# Fitting a nanobody to the helical face of a pentatricopeptide repeat protein

A helical surface that mixes exposed aliphatic and aromatic side chains with charged ones sets a binder two tasks: cover the greasy groups closely, and offer partners to the polar groups that lose their water. Here that surface belongs to the pentatricopeptide repeat-containing protein At5g16640, mitochondrial-like isoform X1, from Camellia sinensis.

Target sequence: MEIIVLMVTETNKNVFPDVLTFNTLINAFCKEGMAKEAENVLEFMVQRGVGPVVVTYNTLTDGYCLLGHMDRAIEVFHSMVDKGIEPNILCYNILINGYCKNIKIEEKRP

Starting nanobody: DVQLVESGGGLVQPGGSLRLSCAASESLFRFYIMAWYRQGPGEQRELVAVIAGDGGSNYADSVKGRFTISRDNAKNMVYLLMSNLRPEDTAVYYCNRPSARPWGQGTQVTVSS

A model of the two together, with the target as the first chain:
Amino acid sequence: MEIIVLMVTETNKNVFPDVLTFNTLINAFCKEGMAKEAENVLEFMVQRGVGPVVVTYNTLTDGYCLLGHMDRAIEVFHSMVDKGIEPNILCYNILINGYCKNIKIEEKRP
Amino acid sequence: DVQLVESGGGLVQPGGSLRLSCAASESLFRFYIMAWYRQGPGEQRELVAVIAGDGGSNYADSVKGRFTISRDNAKNMVYLLMSNLRPEDTAVYYCNRPSARPWGQGTQVTVSS
Repeated sequence: MEIIVLMVTETNKNVFPDVLTFNTLINAFCKEGMAKEAENVLEFMVQRGVGPVVVTYNTLTDGYCLLGHMDRAIEVFHSMVDKGIEPNILCYNILINGYCKNIKIEEKRP
Repeated sequence: DVQLVESGGGLVQPGGSLRLSCAASESLFRFYIMAWYRQGPGEQRELVAVIAGDGGSNYADSVKGRFTISRDNAKNMVYLLMSNLRPEDTAVYYCNRPSARPWGQGTQVTVSS
């Protein structure tokens, strides 16, 4: 499976995916409610040396916020900050609005 | 090693005002989102207000127009100015990053005639 995918990609495009291509894929997964799969794409692009940018993180954060998964959304945000990528106004708005739309009692689960 | 120290609570009459303060020990404080929560007697903890690193803010519907969240990134401080207080605002107030643990001790606000 993986070898076949790689061969098709290189043969048909003869181009390794750039950050824009990965961001498009992440957004597509998020629109389908597949935020975990979108996160896996982020991990893959990092492993392949394609550096995520603020748009990459914002797309994934927004995907988790739309699903109401605020713990995961804030984890993505913290990962971006810890890697030295400065949040922009869009990133902040996604989160502060997400928290107010998804007002939940503080979780008590371990 | 985040430490959170809330202060400024007290007993106040309905219609009164209080300003709560939160000191946070955090090297990346200026980038993090901070929030105030409250927990009334026998109730679950609820979000009151949230503030972004750049100062953008949002509020629970129950406090909009009466409460103002602010921050001072140079001093690692978050504030909550509470105006036109009601008995329903009686609670222990906590400051934290959303989804973060542990909680501080909180500061008690009591609104009573």

Every structure and every effect of an edit described here is computed, not measured. Residues are numbered sequentially along each chain, without an antibody numbering scheme.

At the start, the binder's CDR1 loop lies across target H78, V81 and Y92, CDR2 covers target Y92, I96 and C100, and CDR3 reaches target D71 and Y99. Each trial edits the working design, meaning the best binder so far.

## Trial 1: A52→V

Binder A52, in CDR2, rests against target Y92. Relative to the working design, the A52→V variant is predicted to bind worse. Valine also reaches target I96, but the binder shifts and its F31 loses a backbone hydrogen bond to target Y92. The branched side chain may be too bulky here, and alanine stays.

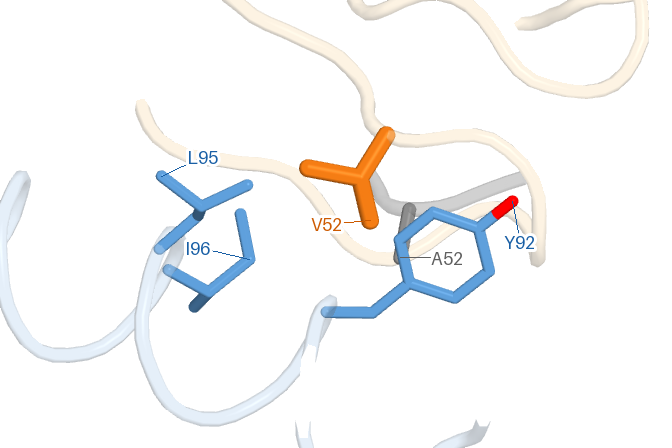
A52→V beside target Y92, L95 and I96, with the old side chain gray, the new one orange and target residues blue. These views use one predicted model apiece and draw its polar contacts as dashes; the text follows the consensus of the predictions, so the two can differ.

## Trial 2: S57→T, A100→G and R101→S

Binder S57 grazes target I96, while in CDR3, A100 has no steady partner and R101 skims target E107, K108 and R109. The computed effect of these edits on binding is neutral. T57 remains marginal and the other two make no lasting contact, suggesting that these positions contribute little. The edits are not kept.

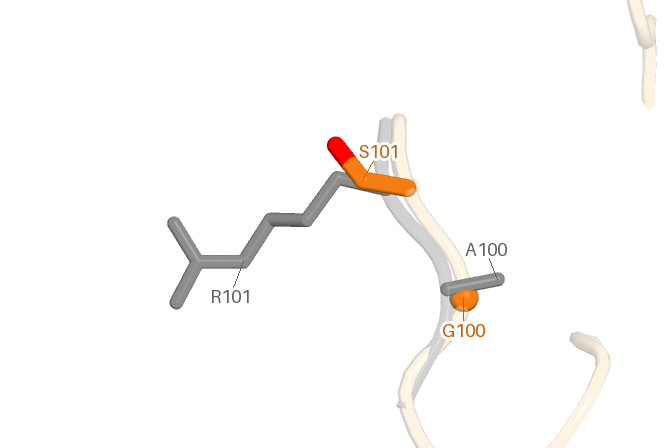
R101→S and A100→G, with the old binder laid onto the new pose and no target residue near enough to draw.

## Trial 3: Y32→L

In CDR1, Y32 lies against target H78 and V81 and hydrogen-bonds to target D82. Carrying Y32→L, the nanobody is predicted to be a weaker binder than the working design. Leucine only brushes this helix, and the pose moves. It offers the acid no polar partner, which probably matters, and tyrosine is retained.

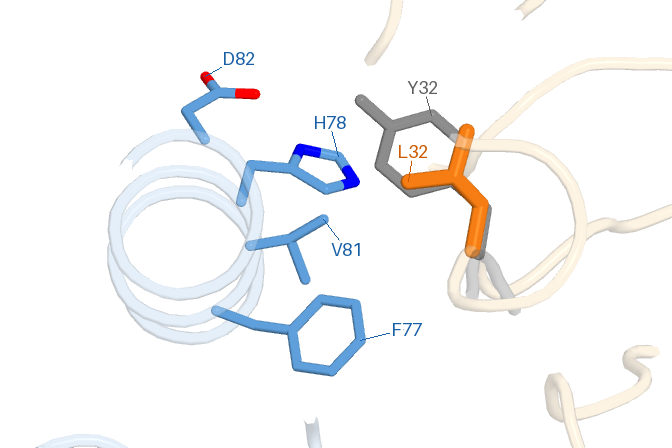
Y32→L with target F77, H78, V81 and D82.

## Trial 4: A52→E, N58→Y and R101→Y

Binder A52 touches target Y92, binder N58 hydrogen-bonds to target N97 and meets C100, and binder R101 is peripheral. Once these edits are made, the binder is expected to grip far more loosely. No reliable pose emerges, so crowding by the two larger CDR2 residues is only a guess. All three edits are dropped.

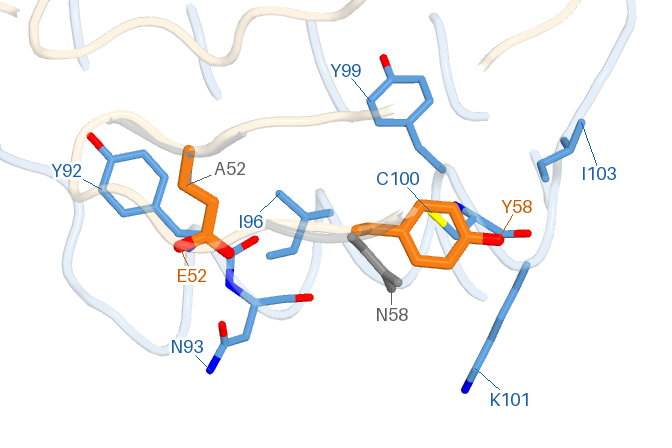
N58→Y and A52→E laid onto the earlier pose, near target Y92, I96, Y99 and C100.

## Trial 5: I33→V and R101→Y

I33 in CDR1 sits among target Y92, L95 and I96, while binder R101 lies at the rim. These edits are predicted to make the nanobody bind worse. V33 touches target F77 and Y92 but gives up L95 and I96, and binder Y101 finds no stable partner. Reduced hydrophobic coverage is a plausible cause, and neither edit is kept.

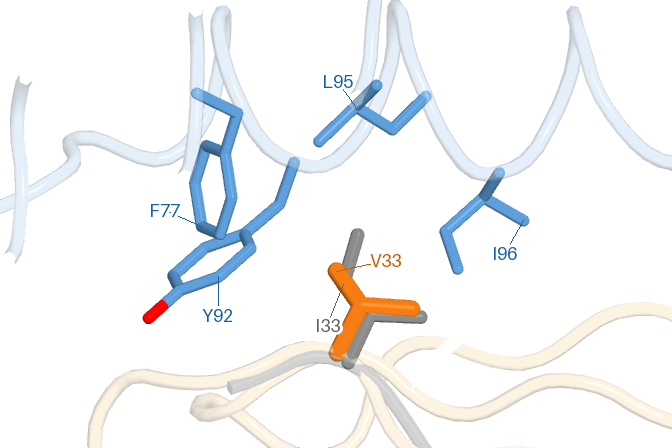
I33→V among target F77, Y92, L95 and I96.

## Trial 6: R97→Y

R97 in CDR3 makes only glancing contact with target H78. Relative to the working design, R97→Y is predicted to bind far worse. Tyrosine settles against that histidine, but hydrogen bonds from binder S99 to target D71 and binder N58 to target N97 disappear. Losing a positive charge near the target's acids may also hurt, and arginine stays.

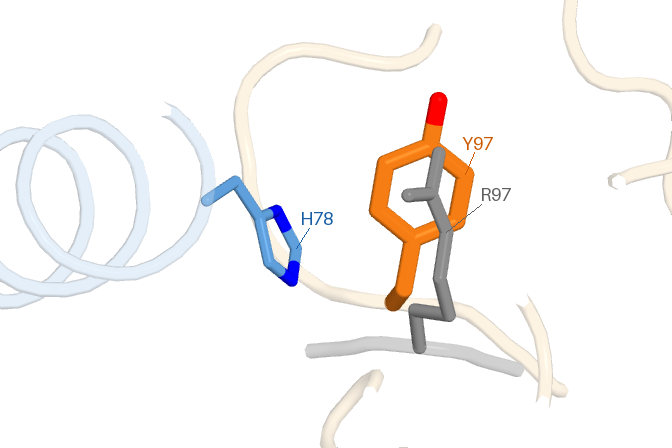
R97→Y next to target H78.

## Trial 7: I33→Y and P98→L

Binder I33 contacts target Y92, L95 and I96, and P98 in CDR3 leans on target Y99. The modelled effect of the pair on binding is detrimental. Yet Y33 adds target I74 and F77 along with new hydrogen bonds, and binder L98 also reaches I74. These contacts do not explain the result, although burying a hydroxyl or losing proline's rigidity could be costly. The pair is discarded.

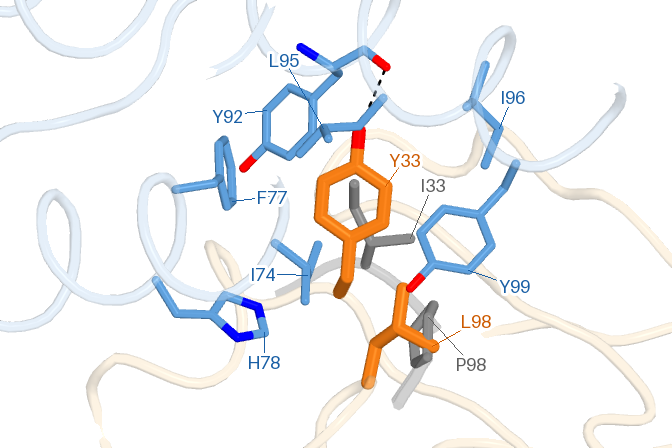
I33→Y and P98→L with target I74, F77, H78, Y92 and Y99.

## Trial 8: G53→S

G53 in CDR2 lies just within reach of target Y92. With G53→S, the nanobody is expected to be a weaker binder. Serine now meets that ring, while binder D54 loses it. The loop may need the backbone freedom of glycine, which is retained.

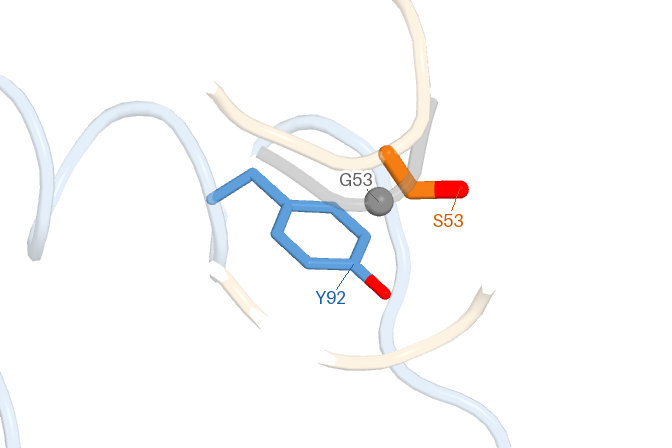
G53→S beside target Y92.

## Trial 9: L28→D, Y32→N and Y59→H

Binder L28 skims target V81 and D82, binder Y32 engages both along with H78, and binder Y59 grazes target C100. After these edits, the predicted grip is much looser than the working design's. The pose shifts, D28 and H59 hold no steady contact, and N32 scarcely reaches target H78. Removing the partner of target D82 while placing another acid nearby is a likely cause. None is carried forward.

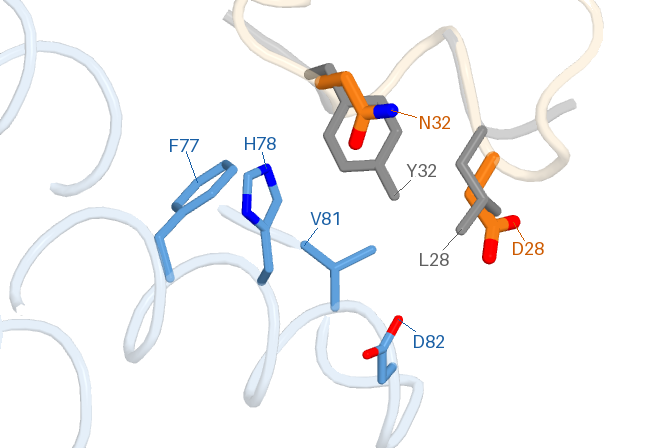
Y32→N and L28→D with target F77, H78, V81 and D82.

## Trial 10: Y32→G and R97→F

Binder Y32 and R97 both lie by target H78, and the tyrosine also bonds to target D82. The edits are computed to make the nanobody bind far worse. There is no trustworthy pose to inspect, but the result fits the earlier losses when either polar side chain was replaced alone. The working design stands.

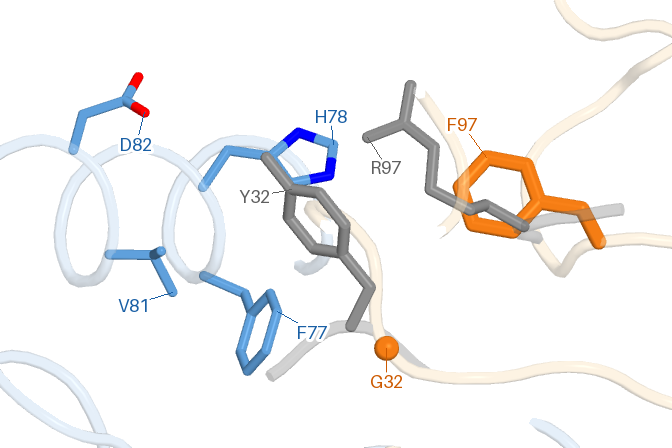
Y32→G and R97→F with target F77, H78, V81 and D82.

## Trial 11: P98→N and R101→S

Binder P98 rests on target Y99, with binder R101 at the edge of the site. Compared with the working design, this variant is predicted to bind worse. N98 trades target Y99 for I74, and the shifted pose brings binder E26 near the like-charged target D82. Because R101→S appeared in a neutral trial, losing proline is the likelier cause. Both edits are dropped.

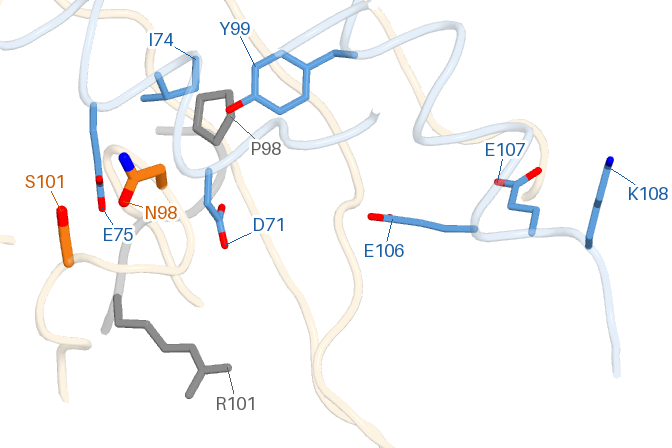
P98→N and R101→S with target D71, I74, Y99 and E107.

## Trial 12: Y32→R and A52→S

Binder Y32 offers target D82 a neutral hydrogen bond, and binder A52 touches target Y92. The predicted effect of these edits on binding is favorable. R32 forms a salt bridge with target D82, bonds to the backbone of H78, and still lies along H78 and V81. Binder S52 meets target Y92 and I96.

Arginine plausibly suits this helix because its long stem packs while its charged tip pairs with the acid, though neither edit is tested alone. Both enter the working design.

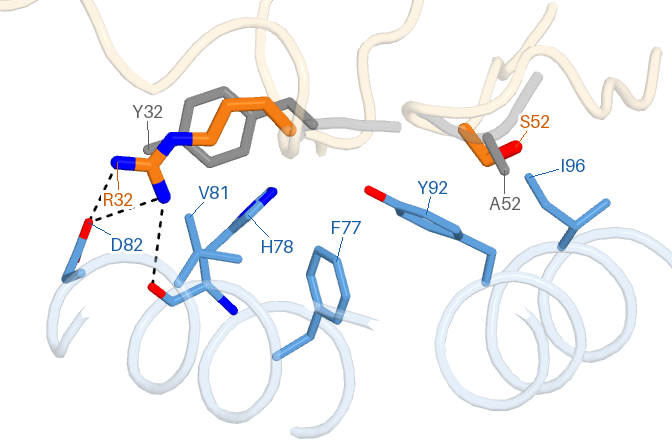
Y32→R and A52→S with target H78, V81, D82, Y92 and I96.

## Trial 13: V50→I and P98→V

V50 in CDR2 now touches target I96 and Y99, and binder P98 touches target I74 and Y99. Carrying both edits, the nanobody is modelled as a weaker binder. The new residues keep the same partners, although binder I33 loses target I74. Valine may reproduce proline's contacts without its backbone constraint. Neither edit is adopted.

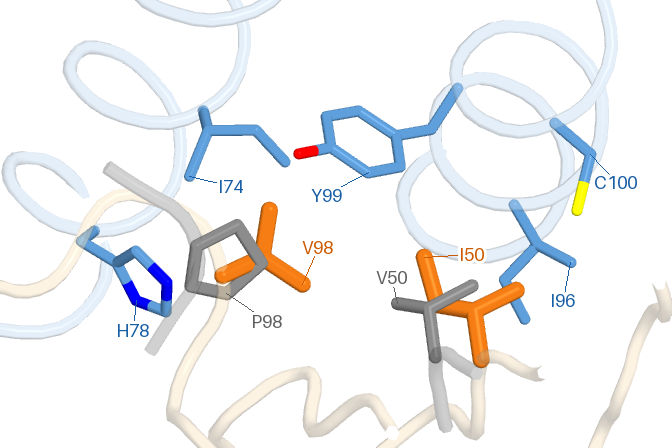
P98→V and V50→I with target I74, I96 and Y99.

## Trial 14: I33→F

Binder I33 now sits against target I74, F77, Y92 and L95. Once I33→F is made, the binder is expected to grip more tightly than the working design does. The pose adjusts, and phenylalanine keeps those partners while adding target I96, which binder V50 releases. A large nonpolar ring probably fills this hydrophobic patch better, and the earlier tyrosine may have been held back by its hydroxyl or by P98→L. F33 is carried forward.

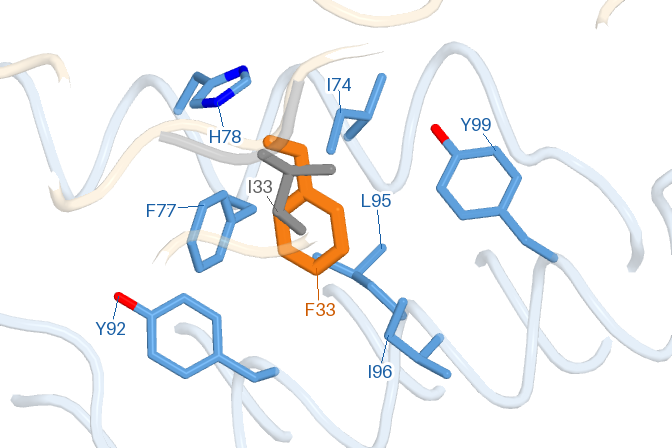
I33→F among target I74, F77, Y92, L95 and I96.

## Trial 15: G56→Y, N58→Y and P98→V

In CDR2, G56 grazes target I96, while N58 bonds to that residue's backbone and touches target C100. Binder P98 contacts target I74 and Y99. These edits are predicted to make the nanobody bind far worse. No dependable pose results, but two added rings could crowd CDR2, and proline is lost again. The set is rejected.

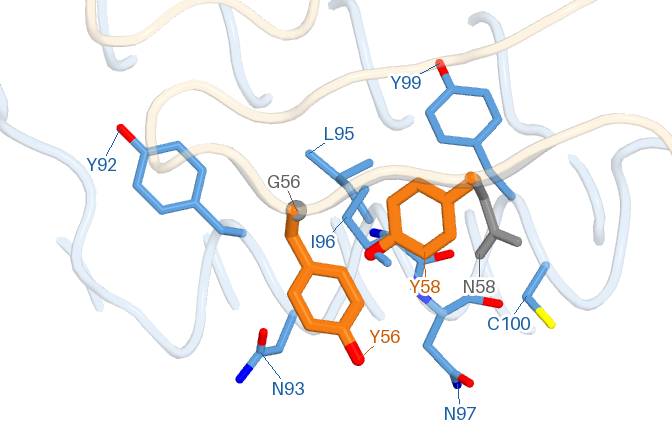
N58→Y and G56→Y laid onto the earlier pose, near target N93, I96, N97 and C100.

## Trial 16: R30→K, S52→V and P98→I

R30 in CDR1 brushes target Y92, binder S52 meets target Y92 and I96, and binder P98 spans target I74 and Y99. Relative to the working design, the variant is computed to bind far worse. Its placement is too uncertain to read contacts from, although valine at binder position 52 was already unfavorable alone. Nothing is kept.

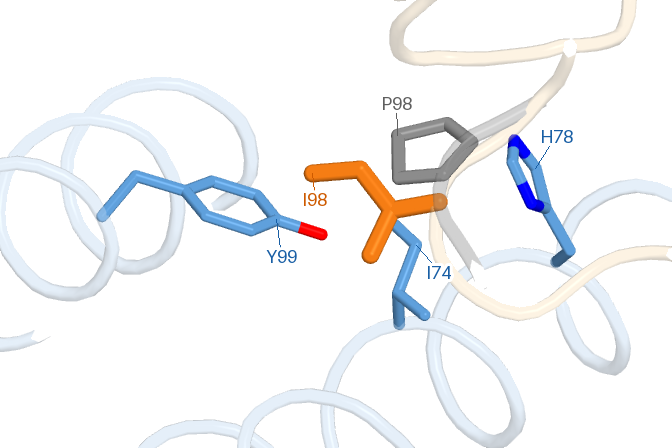
P98→I laid onto the earlier pose, near target I74, H78 and Y99.

## Trial 17: L28→P, R32→N and Y59→H

Binder L28 rests on target V81, binder R32 pairs with target D82, and binder Y59 skims target I103. The modelled effect on binding is detrimental. P28 draws back from V81, H59 remains marginal, and N32 touches target H78 without the salt bridge. Binder R97 takes over the acid, apparently without making up the loss. The edits are set aside.

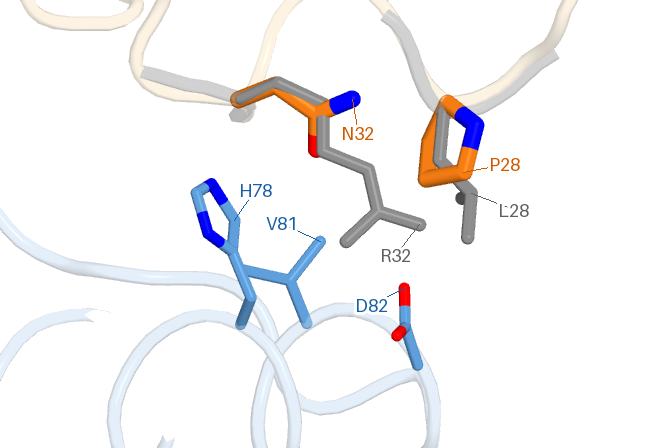
R32→N and L28→P with target H78, V81 and D82.

## Trial 18: F33→N and P98→I

Binder F33 covers the central hydrophobic patch, with binder P98 alongside on target I74 and Y99. Carrying these edits, the nanobody is predicted to be a much weaker binder. No convincing pose is found. A small amide is probably a poor substitute for the ring, though the proline edit may share the blame. Both are discarded.

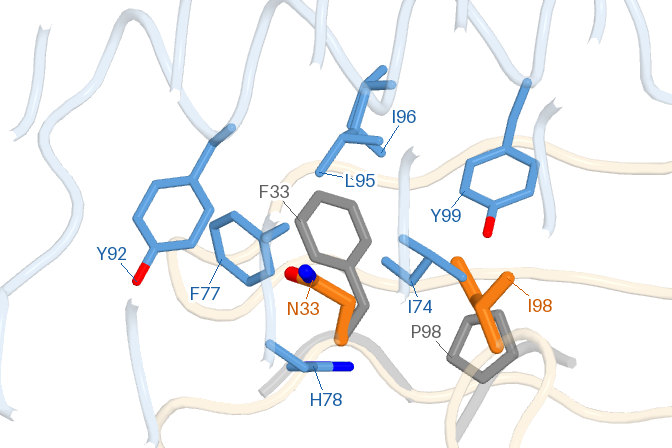
F33→N and P98→I laid onto the earlier pose, near target I74, F77, Y92, L95 and Y99.

## Trial 19: D54→N, G56→D and N58→A

In CDR2, D54 touches target Y92, G56 grazes target I96, and N58 contacts target C100 and the backbone of I96. With these edits made, the binder is expected to grip more tightly. N54 keeps target Y92, D56 settles against target I96, and A58 gives up the hydrogen bond while meeting target Y99 and C100. A small nonpolar residue may fit that spot better, but moving the negative charge could also contribute. All three are kept.

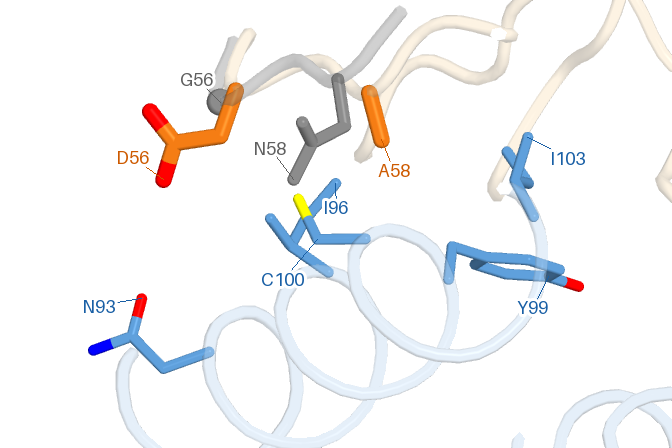
N58→A and G56→D with target N93, I96, Y99, C100 and I103.

## The final design

The best design carries Y32→R, I33→F, A52→S, D54→N, G56→D and N58→A. It is predicted to bind far better than the starting nanobody, with a confidently modelled interface.

Final sequence: DVQLVESGGGLVQPGGSLRLSCAASESLFRFRFMAWYRQGPGEQRELVAVISGNGDSAYADSVKGRFTISRDNAKNMVYLLMSNLRPEDTAVYYCNRPSARPWGQGTQVTVSS

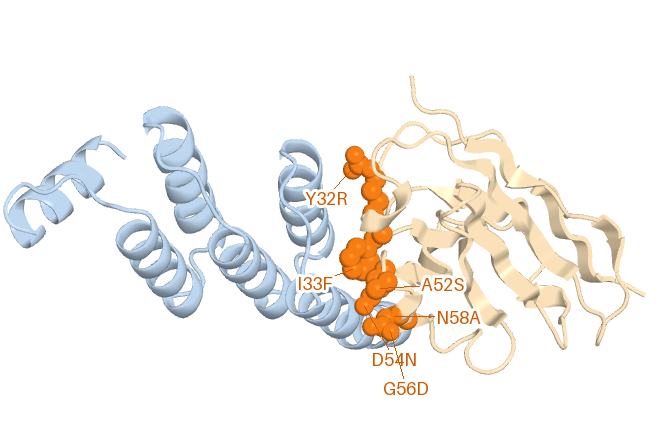
The final complex, with the target pale blue, the binder pale orange and side chains that differ from the start as orange spheres.

## What this target wants from a binder

The predictions favor a large nonpolar ring at binder position 33, covering target I74, F77, Y92, L95, I96 and Y99. Beside it, they favor a long hydrogen-bond donor at position 32, with arginine pairing with target D82 in the best design. Binder F31 and framework L47 extend the hydrophobic contact, though neither was varied.

In CDR2, the favored designs have small residues: alanine or serine at 52, glycine at 53, and alanine at 58 together with N54 and D56. In CDR3 they keep R97 by target H78 and P98 against target I74 and Y99. Every variant lacking that proline fared worse, although each carried other edits too.

The predictions argue against bulk at binder positions 52 and 58, short or nonpolar residues at 32, smaller residues at 33, and aromatic rings at 97. They also caution against judging an edit by its new contacts alone, since several variants gain partners and still lose predicted affinity.